User: How can a small helical binder cover a surface where exposed hydrophobic side chains lie among charges of both signs? The target is the antitermination protein NusB from an unclassified Chloroflexota bacterium.

Target: MGKTLRNPGRVKFQATIIDAGSGGAYVEFPFNTEELFSTTGRVPVRVSFEGVPYRGSMVRMGSERHILIVLKEIRAKIQKTFGDEIEIVVELDEQPREIVLADDIQEELEKNAIAQAAFLKLAYSHQREYVLWIEAAKKDETRRRRIEKMITKLLNADT

Starting minibinder: NEDDLLENGAEYVPQEELDKVDKEFKEEVKKRGNLSFKEKFKLFIKIQLRIYREFFRRIFKRQ

Predicted structure:
């Protein structure tokens, strides 16, 4: 049997925010995910809650229907709470196969062919780890230093 | 905070870590038995937050 998720396009529906206890909230996904996405498991999604974007997953937690967590910050942004009906749009979240590098990261790799080759040989998850680390820097000096450290680590790994 | 971690985790956490959440959740539900949906929800969030925290700690190692 195939394991590739089917992409049904945009799925629009209304659902009621349900109190999950301890400050948590969710909505139920009212459709059959096996029919729409070819899975009964976790479905990675991009979501719009009344126009507010959210990226996450639909999961079952032992229920017959998938659920979507509605974060407290999202409830605050849309000014809705438990018992309120909200409009939701769901799309399959298809992750890219290649990392898109910011210009400064790309430029520094291009300056050092050995480091660039080492970076390209890394598994996607390791490439993503470097990019996340660099992008998390709040100051330009810290960002530049992290790029330099990445280059150094890539050169040392090749030796 | 927890909401920031959940939102950032969804954006940046790779599939391998999400699979760990799902596996650990299923195993813990089976082990405990007789959990209500609210208890399952709380457990799932707890496991997800812990795994997300561990993932980001590994990426941003303090040396």
């Amino acid at each position: 049997m195939g394991k590739t998720l089917r992409n049904p396009g945009r799925v629009k529906f209304q659902a009621t925010i349900i109190d999950a206890g301890s400050g948590g909230a969710y909505v139920e996904f009212p459709f059959n995910t096996e029919e729409l996405f070819s899975t009964t498991g976790r479905v990675p999604v991009r979501v719009s809650f009344e126009g507010v974007p959210y990226r996450g997953s639909m999961v079952r937690m032992g229920s017959e229907r998938h659920i979507l967590i509605v974060l407290k910050e999202i409830r605050a942004k849309i000014q809705k709470t438990f018992g309120d009906e909200i409009e939701i749009v769901v799309e399959l979240d298809e992750q890219p196969r290649e990392i898109v590098l910011a210009d400064d990261i790309q430029e520094e790799l291009e300056k050092n062919a050995i480091a660039q080759a080492a970076f390209l040989k890394l598994a996607y998850s390791h490439q993503r780890e470097y990019v996340l680390w660099i992008e998390a820097a709040k100051k330009d000096e810290t960002r530049r230093r992290r790029i330099e450290k990445m280059i150094t680590k890539l050169l040392n790994a090749d030796t | 905070n927890e909401d920031d971690l959940l939102e950032n985790g969804a954006e940046y956490v790779p599939q391998e870590e999400l699979d760990k959440v799902d596996k650990e959740f299923k195993e813990e539900v089976k082990k405990r038995g007789n959990l209500s949906f609210k208890e399952k929800f709380k457990l799932f969030i707890k496991i997800q937050l812990r795994i997300y925290r561990e993932f980001f700690r590994r990426i941003f190692k303090r040396q």

Expert: It has to bury nonpolar surface while giving polar groups suitable partners. Initially, the binder's third helix covers target patches around Met61 and Trp133, its first helix lies by target Leu71 and Glu73, and its second meets target Arg42. All structures and outcomes here are computed, not measured.

User: The first round changes asparagine 1 to aspartate and leucine 6 to phenylalanine. Asn1 has no stable partner, while Leu6 rests on target Leu71. What happens?

Expert: Predicted binding is reduced, so the starting design stays. Neither new residue holds a contact, the binder shifts, and its Glu11 loses a salt bridge to target Arg55. The ring may fit poorly where leucine sat, though the two mutations are not separated.

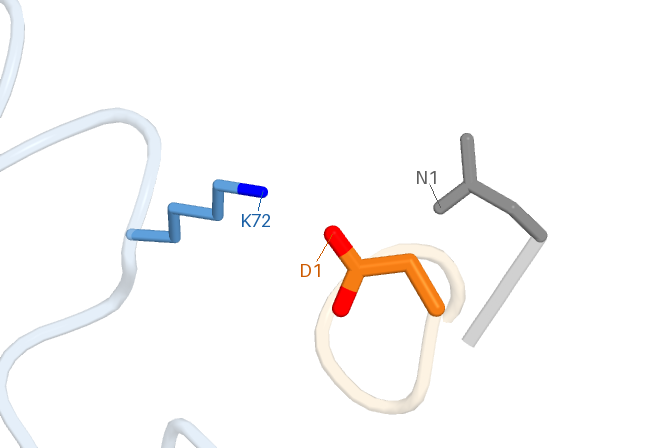
Asparagine 1 to aspartate near target Lys72, with the old binder overlaid on the new pose, the old side chain gray, the new one orange and target residues blue. These views use one predicted model apiece and draw its polar contacts as dashes; the discussion ignores those that don't recur across predictions.

User: What about phenylalanine 44 to tyrosine with phenylalanine 60 to isoleucine? In the third helix, Phe44 touches target Val59 and Met61, and Phe60 touches target Trp133 and Ala136.

Expert: The pair ranks about the same and is not kept. Tyr44 adds target Ile69, Ile60 disengages, and in a shifted pose binder Gln15 hydrogen-bonds to target Arg42. Gains and losses may cancel.

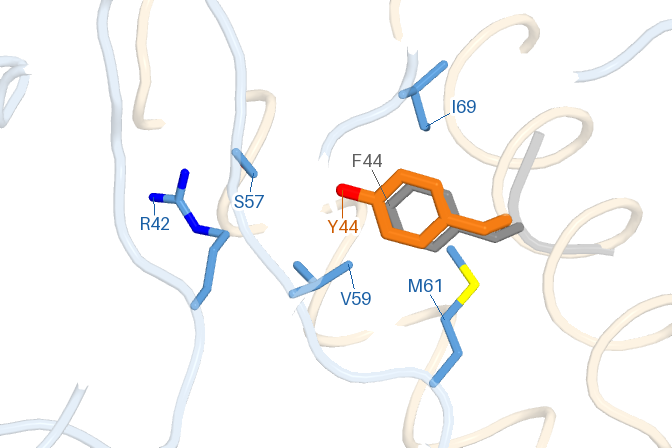
Phenylalanine 44 to tyrosine, with target Val59, Met61 and Ile69.

User: Binder Lys40, in the same helix, lies against target Met61. How does lysine 40 to tyrosine fare?

Expert: It ranks far lower and is dropped. No reliable pose emerges, so contacts cannot explain why. Perhaps a rigid ring cannot fit where flexible lysine does.

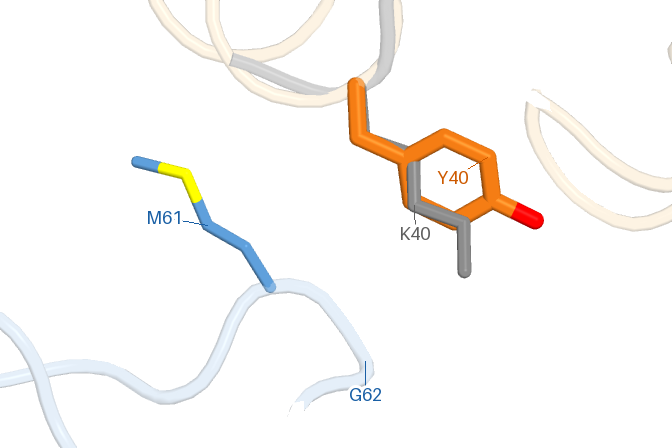
Lysine 40 to tyrosine, overlaid on the earlier pose beside target Met61 and Gly62.

User: Next come phenylalanine 25 to leucine and phenylalanine 41 to leucine. Phe25, in the second helix, touches target Met61, while Phe41 spans target Ala20, Gly24, Tyr26, Met61, Ile67 and Ile69.

Expert: Predicted binding is essentially unchanged, and both phenylalanines stay. Leu25 only grazes Met61, and Leu41 retains Ala20, Tyr26 and Met61. The binder shifts and gains contacts with target Pro53 and Asp93, which may offset the thinner packing.

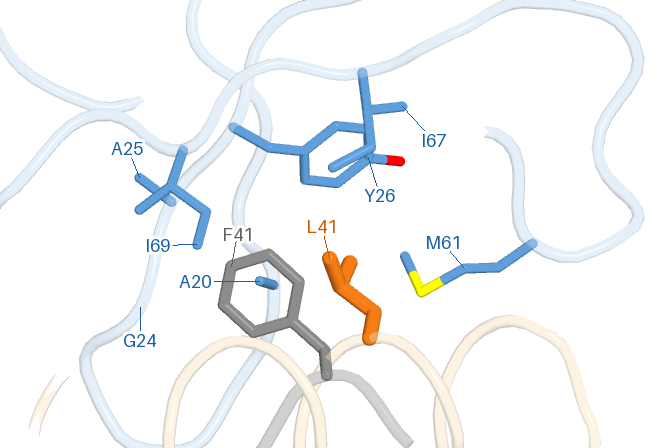
Phenylalanine 41 to leucine, with target Ala20, Tyr26, Met61 and Ile69.

User: And glutamate 7 to arginine with phenylalanine 55 to tryptophan? Glu7, in the first helix, sits near target Glu73, and Phe55, in the third, has no lasting contact.

Expert: The predicted effect is positive, making this the best design so far. Arg7 forms a salt bridge with Glu73, while Trp55 brushes target Glu129. Turning repulsion into attraction is a plausible reason, but this round alone cannot assign the credit.

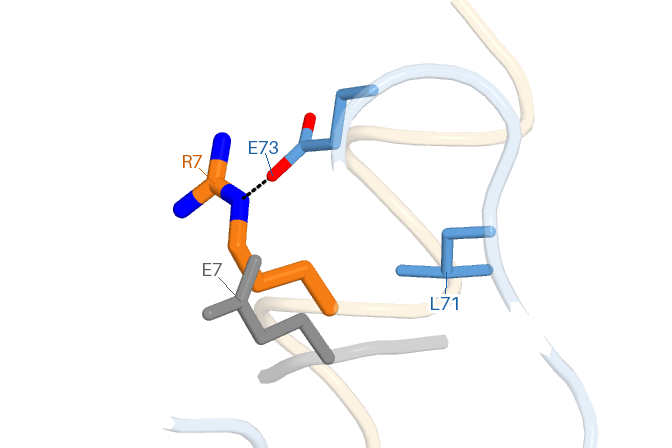
Glutamate 7 to arginine, with target Leu71 and Glu73.

User: From there, what about arginine 7 to glutamate and glutamine 15 to glutamate? Arg7 pairs with target Glu73, and Gln15, in the second helix, lightly touches target Arg42 and Gln95.

Expert: That ranks lower, so neither is kept. Glu7 touches target Leu71 but faces Glu73 again, Glu15 has no stable partner, and binder Phe60 leaves target Trp133. Renewed repulsion probably contributes.

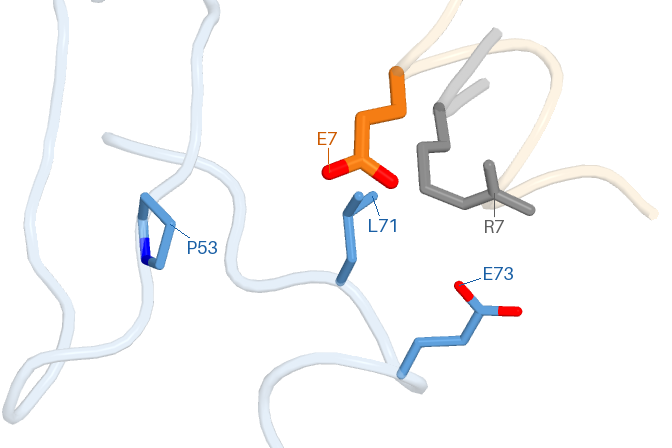
Arginine 7 to glutamate, with target Pro53, Leu71 and Glu73.

User: Binder Val13, in the loop after the first helix, grazes target Arg128. What does valine 13 to alanine do?

Expert: The predicted effect is neutral, and valine stays. Ala13 hydrogen-bonds to Arg128 through its backbone, while binder Glu11 loses its salt bridge to target Arg55. The valine side chain seems to contribute little here.

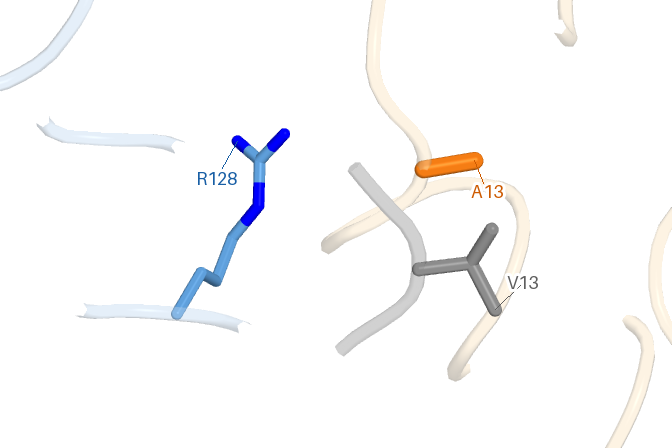
Valine 13 to alanine, with target Arg128.

User: And alanine 10 to glutamate? This first-helix alanine only just reaches target Arg55 and Gly56.

Expert: Predicted binding is about unchanged, so alanine remains. Glu10 forms a salt bridge with target Arg42, touches Gly56 and hydrogen-bonds to target Ser57. The cost of stripping water from a carboxylate may cancel those gains.

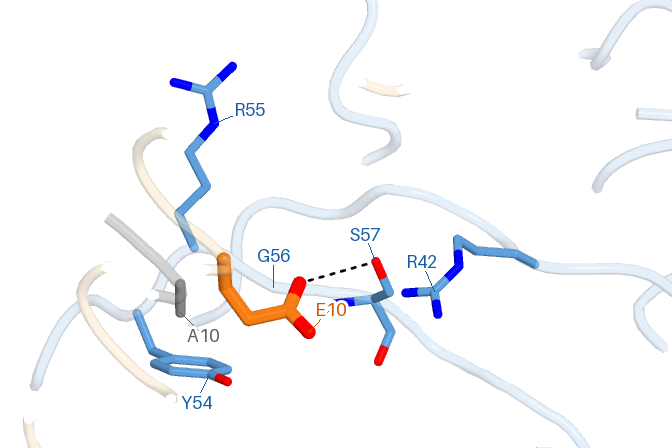
Alanine 10 to glutamate, with target Arg42, Gly56 and Ser57.

User: Binder Phe41 now sits among target Ala20, Tyr26, Met61, Ile67 and Ile69. What about phenylalanine 41 to tryptophan?

Expert: It ranks lower and is set aside. Trp41 also reaches target Gly24 and Ala25, but binder Phe37 loses target Ser63 and Ile67, and binder Ile45 loses Ile69. The larger ring seems to gain its contacts at its neighbours' expense.

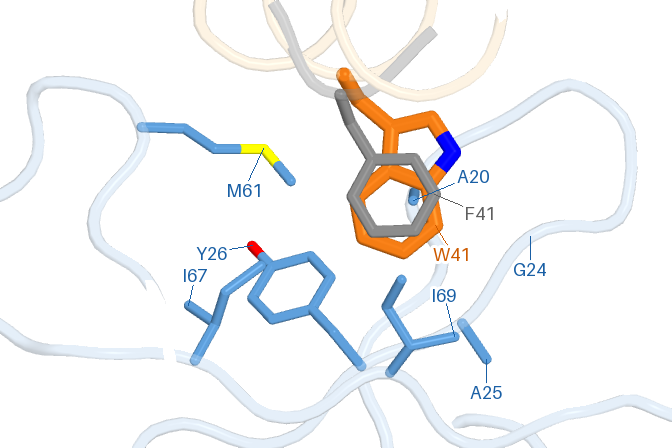
Phenylalanine 41 to tryptophan, with target Gly24, Ala25, Tyr26 and Ile67.

User: Late in the third helix, binder Ile59 meets target Glu129 and Trp133. How does isoleucine 59 to valine compare?

Expert: Predicted binding is improved, and the mutation is carried forward. Valine keeps Glu129 and gives up Trp133, so the contacts alone do not explain the gain. A shorter branch may let the helix settle more comfortably.

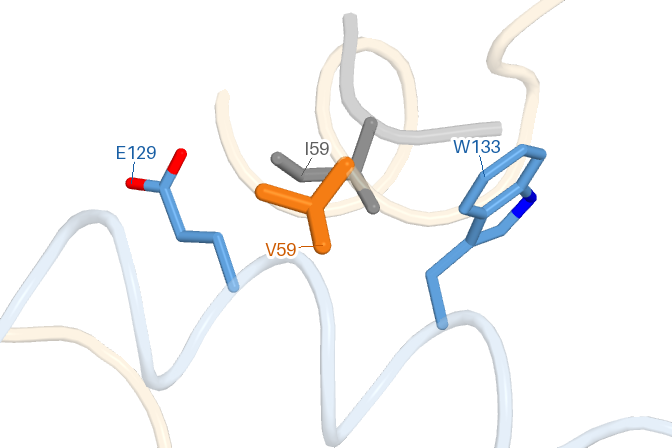
Isoleucine 59 to valine, with target Glu129 and Trp133.

User: The next round pairs aspartate 4 to glutamate with isoleucine 45 to threonine. Asp4 lies near the like charge of target Glu73, and Ile45 rests on target Ile69.

Expert: This ranks higher and becomes the best design so far. Neither new residue holds a target contact. Elsewhere, backbone hydrogen bonds appear from binder Ala10 and Val13 to target Arg55, and from binder Gln15 to target Arg42, while binder Glu11 and Asp22 lose their salt bridges to those arginines. Less repulsion, less bulk or both may allow this rearrangement.

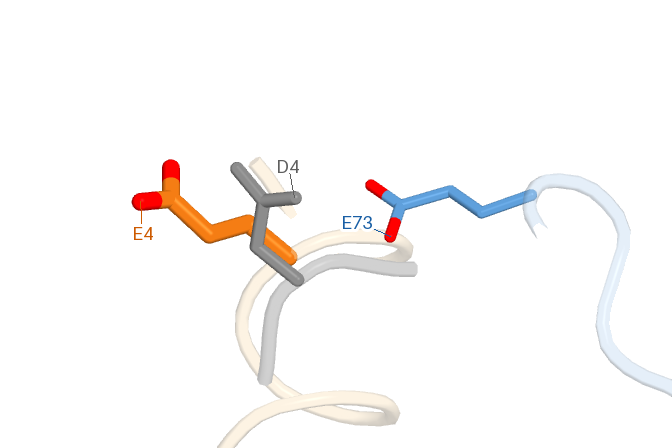
Aspartate 4 to glutamate, with target Glu73.

User: What of aspartate 22 to glutamate with phenylalanine 44 to leucine? Asp22 leans on target Arg42, and Phe44 covers target Val59, Met61 and Ile69.

Expert: The predicted effect is strongly negative, and both are discarded. Glu22 adds a hydrogen bond to the Arg42 backbone, but Leu44 retains only Met61, and binder Ala10 and Val13 lose their bonds to target Arg55. Reduced hydrophobic cover may matter, although either mutation could be responsible.

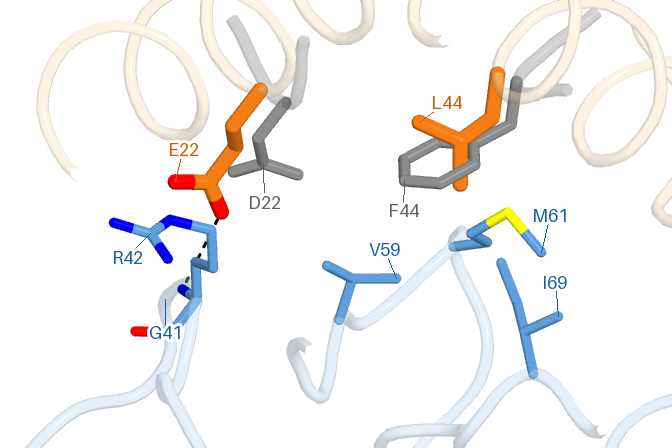
Phenylalanine 44 to leucine and aspartate 22 to glutamate, with target Arg42, Val59, Met61 and Ile69.

User: And glutamate 11 to glutamine with glutamine 15 to glutamate? Glu11 has a salt bridge to target Arg46 and a backbone hydrogen bond to target Arg55. Gln15 hydrogen-bonds to target Arg42 through both backbone and side chain.

Expert: Predicted binding is greatly reduced, so neither is adopted. Gln11 merely skims Arg55, Glu15 skims target Arg97, and binder Ala10 and Val13 let go of Arg55. Net charge is conserved, which suggests that the placement of charges and hydrogen-bond donors is what counts.

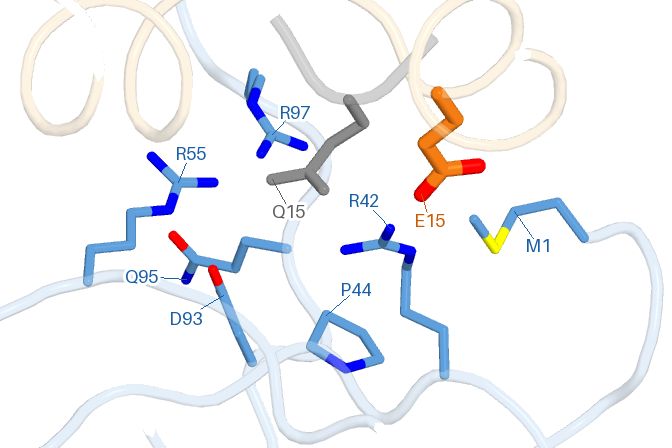
Glutamine 15 to glutamate, with target Arg42, Arg55 and Arg97.

User: What about glutamate 11 to proline with aspartate 22 to proline? Glu11 engages target Arg46 and Arg55, and Asp22 touches target Arg42.

Expert: The variant ranks far lower and is not kept. It has no dependable pose from which to read contacts. Both positions are helical, and proline, lacking a backbone amide hydrogen, may disrupt those helices.

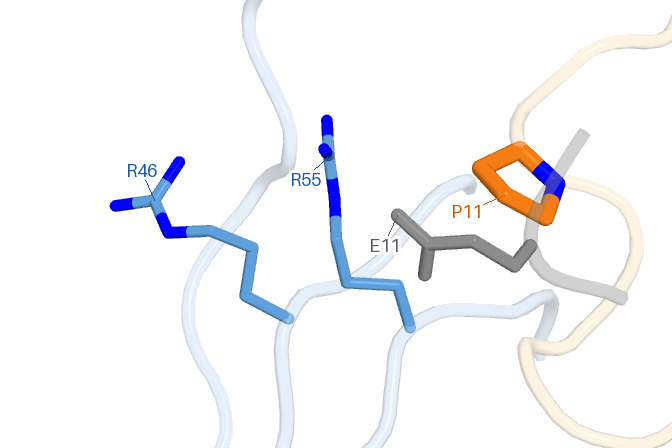
Glutamate 11 to proline, with target Arg46 and Arg55.

User: Then glutamine 15 to proline with valine 59 to isoleucine? Gln15 bonds to target Arg42, and binder Val59 touches target Glu129.

Expert: The predicted effect is negative, and the best design so far stands. Pro15 rests on target Gln95 instead, Ile59 regains target Trp133, and binder Ala10 and Val13 lose their bonds to target Arg55. Both may cost something, since proline removes hydrogen-bond donors and isoleucine reverses an earlier gain.

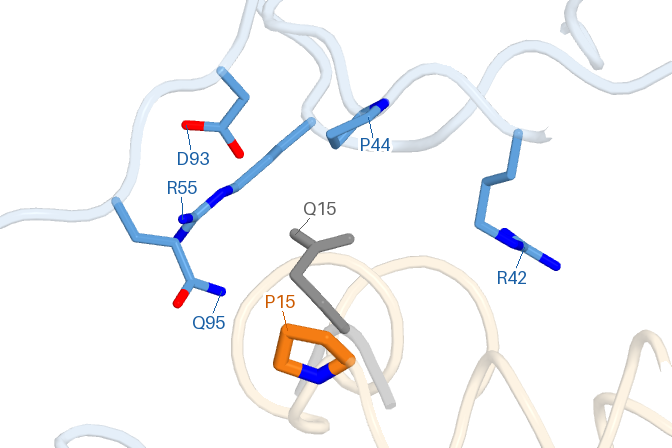
Glutamine 15 to proline, with target Arg42, Arg55 and Gln95.

User: How does glutamate 11 to leucine fare alone, given the glutamate's links to target Arg46 and Arg55?

Expert: It ranks lower, so glutamate stays. Leu11 lies against target Pro53 and Tyr54 without either link, and binder Gln15 loses its backbone bond to target Arg42. Nonpolar contact apparently cannot replace the polar pairing.

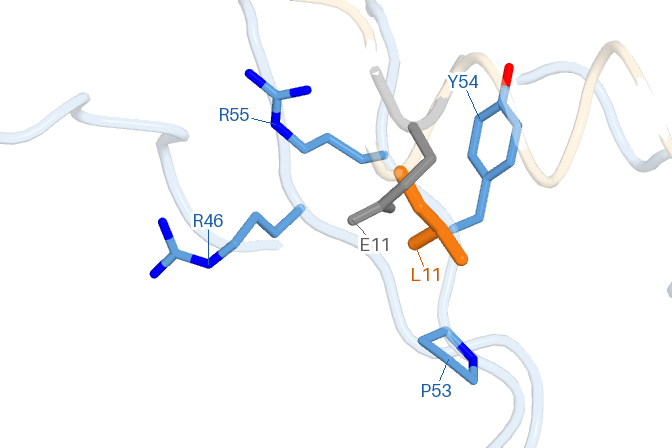
Glutamate 11 to leucine, with target Arg46, Pro53, Tyr54 and Arg55.

User: What about leucine 6 to tryptophan with valine 13 to tryptophan? Leu6 touches target Leu71, and the Val13 backbone bonds to target Arg55.

Expert: Predicted binding is sharply reduced, and the pair is dropped. The binder shifts, with Trp6 on target Ile69 and Trp13 hardly reaching target Arg97, while binder Ala10 leaves target Tyr54 and Arg55. One or both rings are probably too bulky for the previous arrangement.

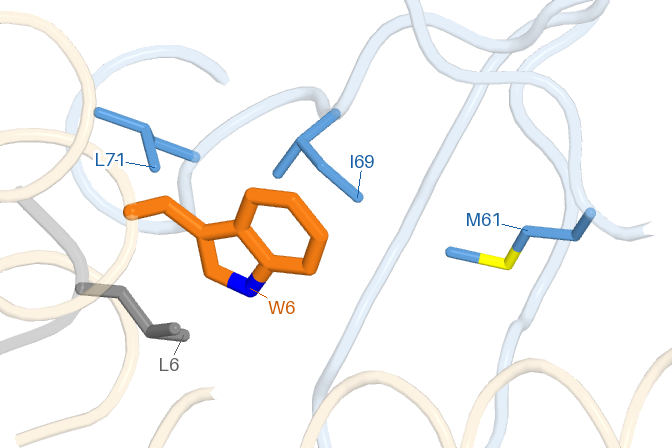
Leucine 6 to tryptophan near target Met61, Ile69 and Leu71, with the old binder overlaid on the new pose.

User: And arginine 7 to glutamate by itself? Arg7 lies against target Glu73 and forms a salt bridge with it.

Expert: This ranks far lower, and arginine stays. Glu7 finds a salt bridge with target Lys77 but remains beside the negative Glu73. With the mutation isolated, the likely lesson is that complementing Glu73 matters more than reaching Lys77.

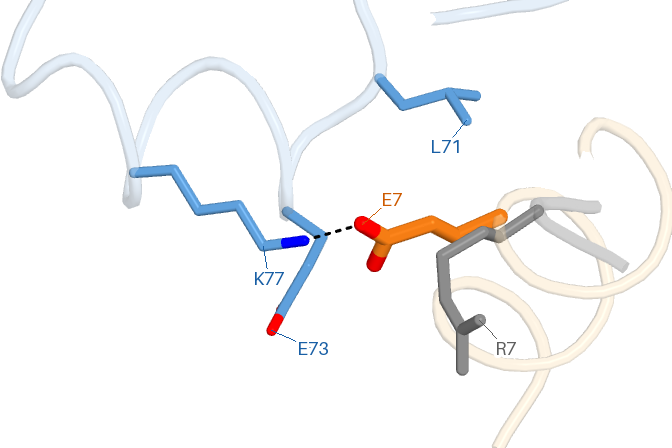
Arginine 7 to glutamate, with target Leu71, Glu73 and Lys77.

User: Which design is best overall?

Expert: It is the one carrying aspartate 4 to glutamate, glutamate 7 to arginine, isoleucine 45 to threonine, phenylalanine 55 to tryptophan and isoleucine 59 to valine. It ranks far higher than the start, with a confidently predicted interface.

Final sequence: NEDELLRNGAEYVPQEELDKVDKEFKEEVKKRGNLSFKEKFKLFTKIQLRIYREWFRRVFKRQ

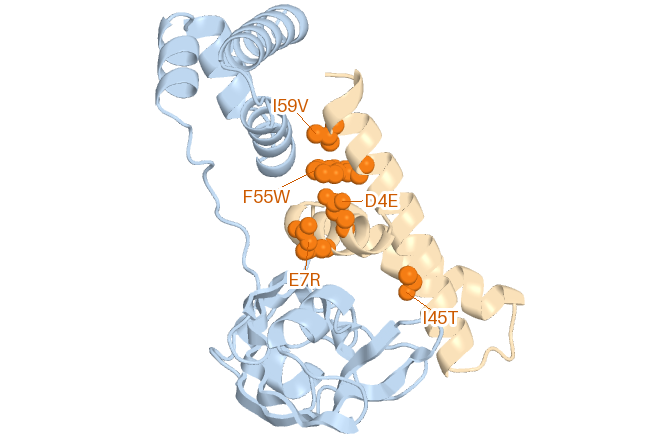
The final complex, with the target pale blue, the binder pale orange and the side chains that differ from the start as orange spheres.

User: What does this target want from a binder?

Expert: The predictions favor a hydrophobic centre, with binder Phe25, Phe37, Phe41 and Phe44 gathered around target Met61 and extending to Tyr26, Val59, Ile67 and Ile69. At a second patch, binder Trp55, Val59 and Phe60 cover the target helix from Glu129 to Ala136, with valine preferred to isoleucine at binder position 59.

Around these, they favor precisely placed polar groups: a positive side chain at binder position 7 for target Glu73, glutamate at 11 for target Arg46, and glutamine at 15 and aspartate at 19 for target Arg42. Binder Leu6 covers target Leu71, while the backbone at binder positions 10, 11 and 13 hydrogen-bonds to target Arg55.

They disfavor glutamate at binder position 7, leucine at 11, tyrosine at 40 and tryptophan at 41. Paired mutations also caution against large rings at 6 and 13 and prolines in the helices. An added contact is not enough by itself, especially when it costs neighbouring residues theirs.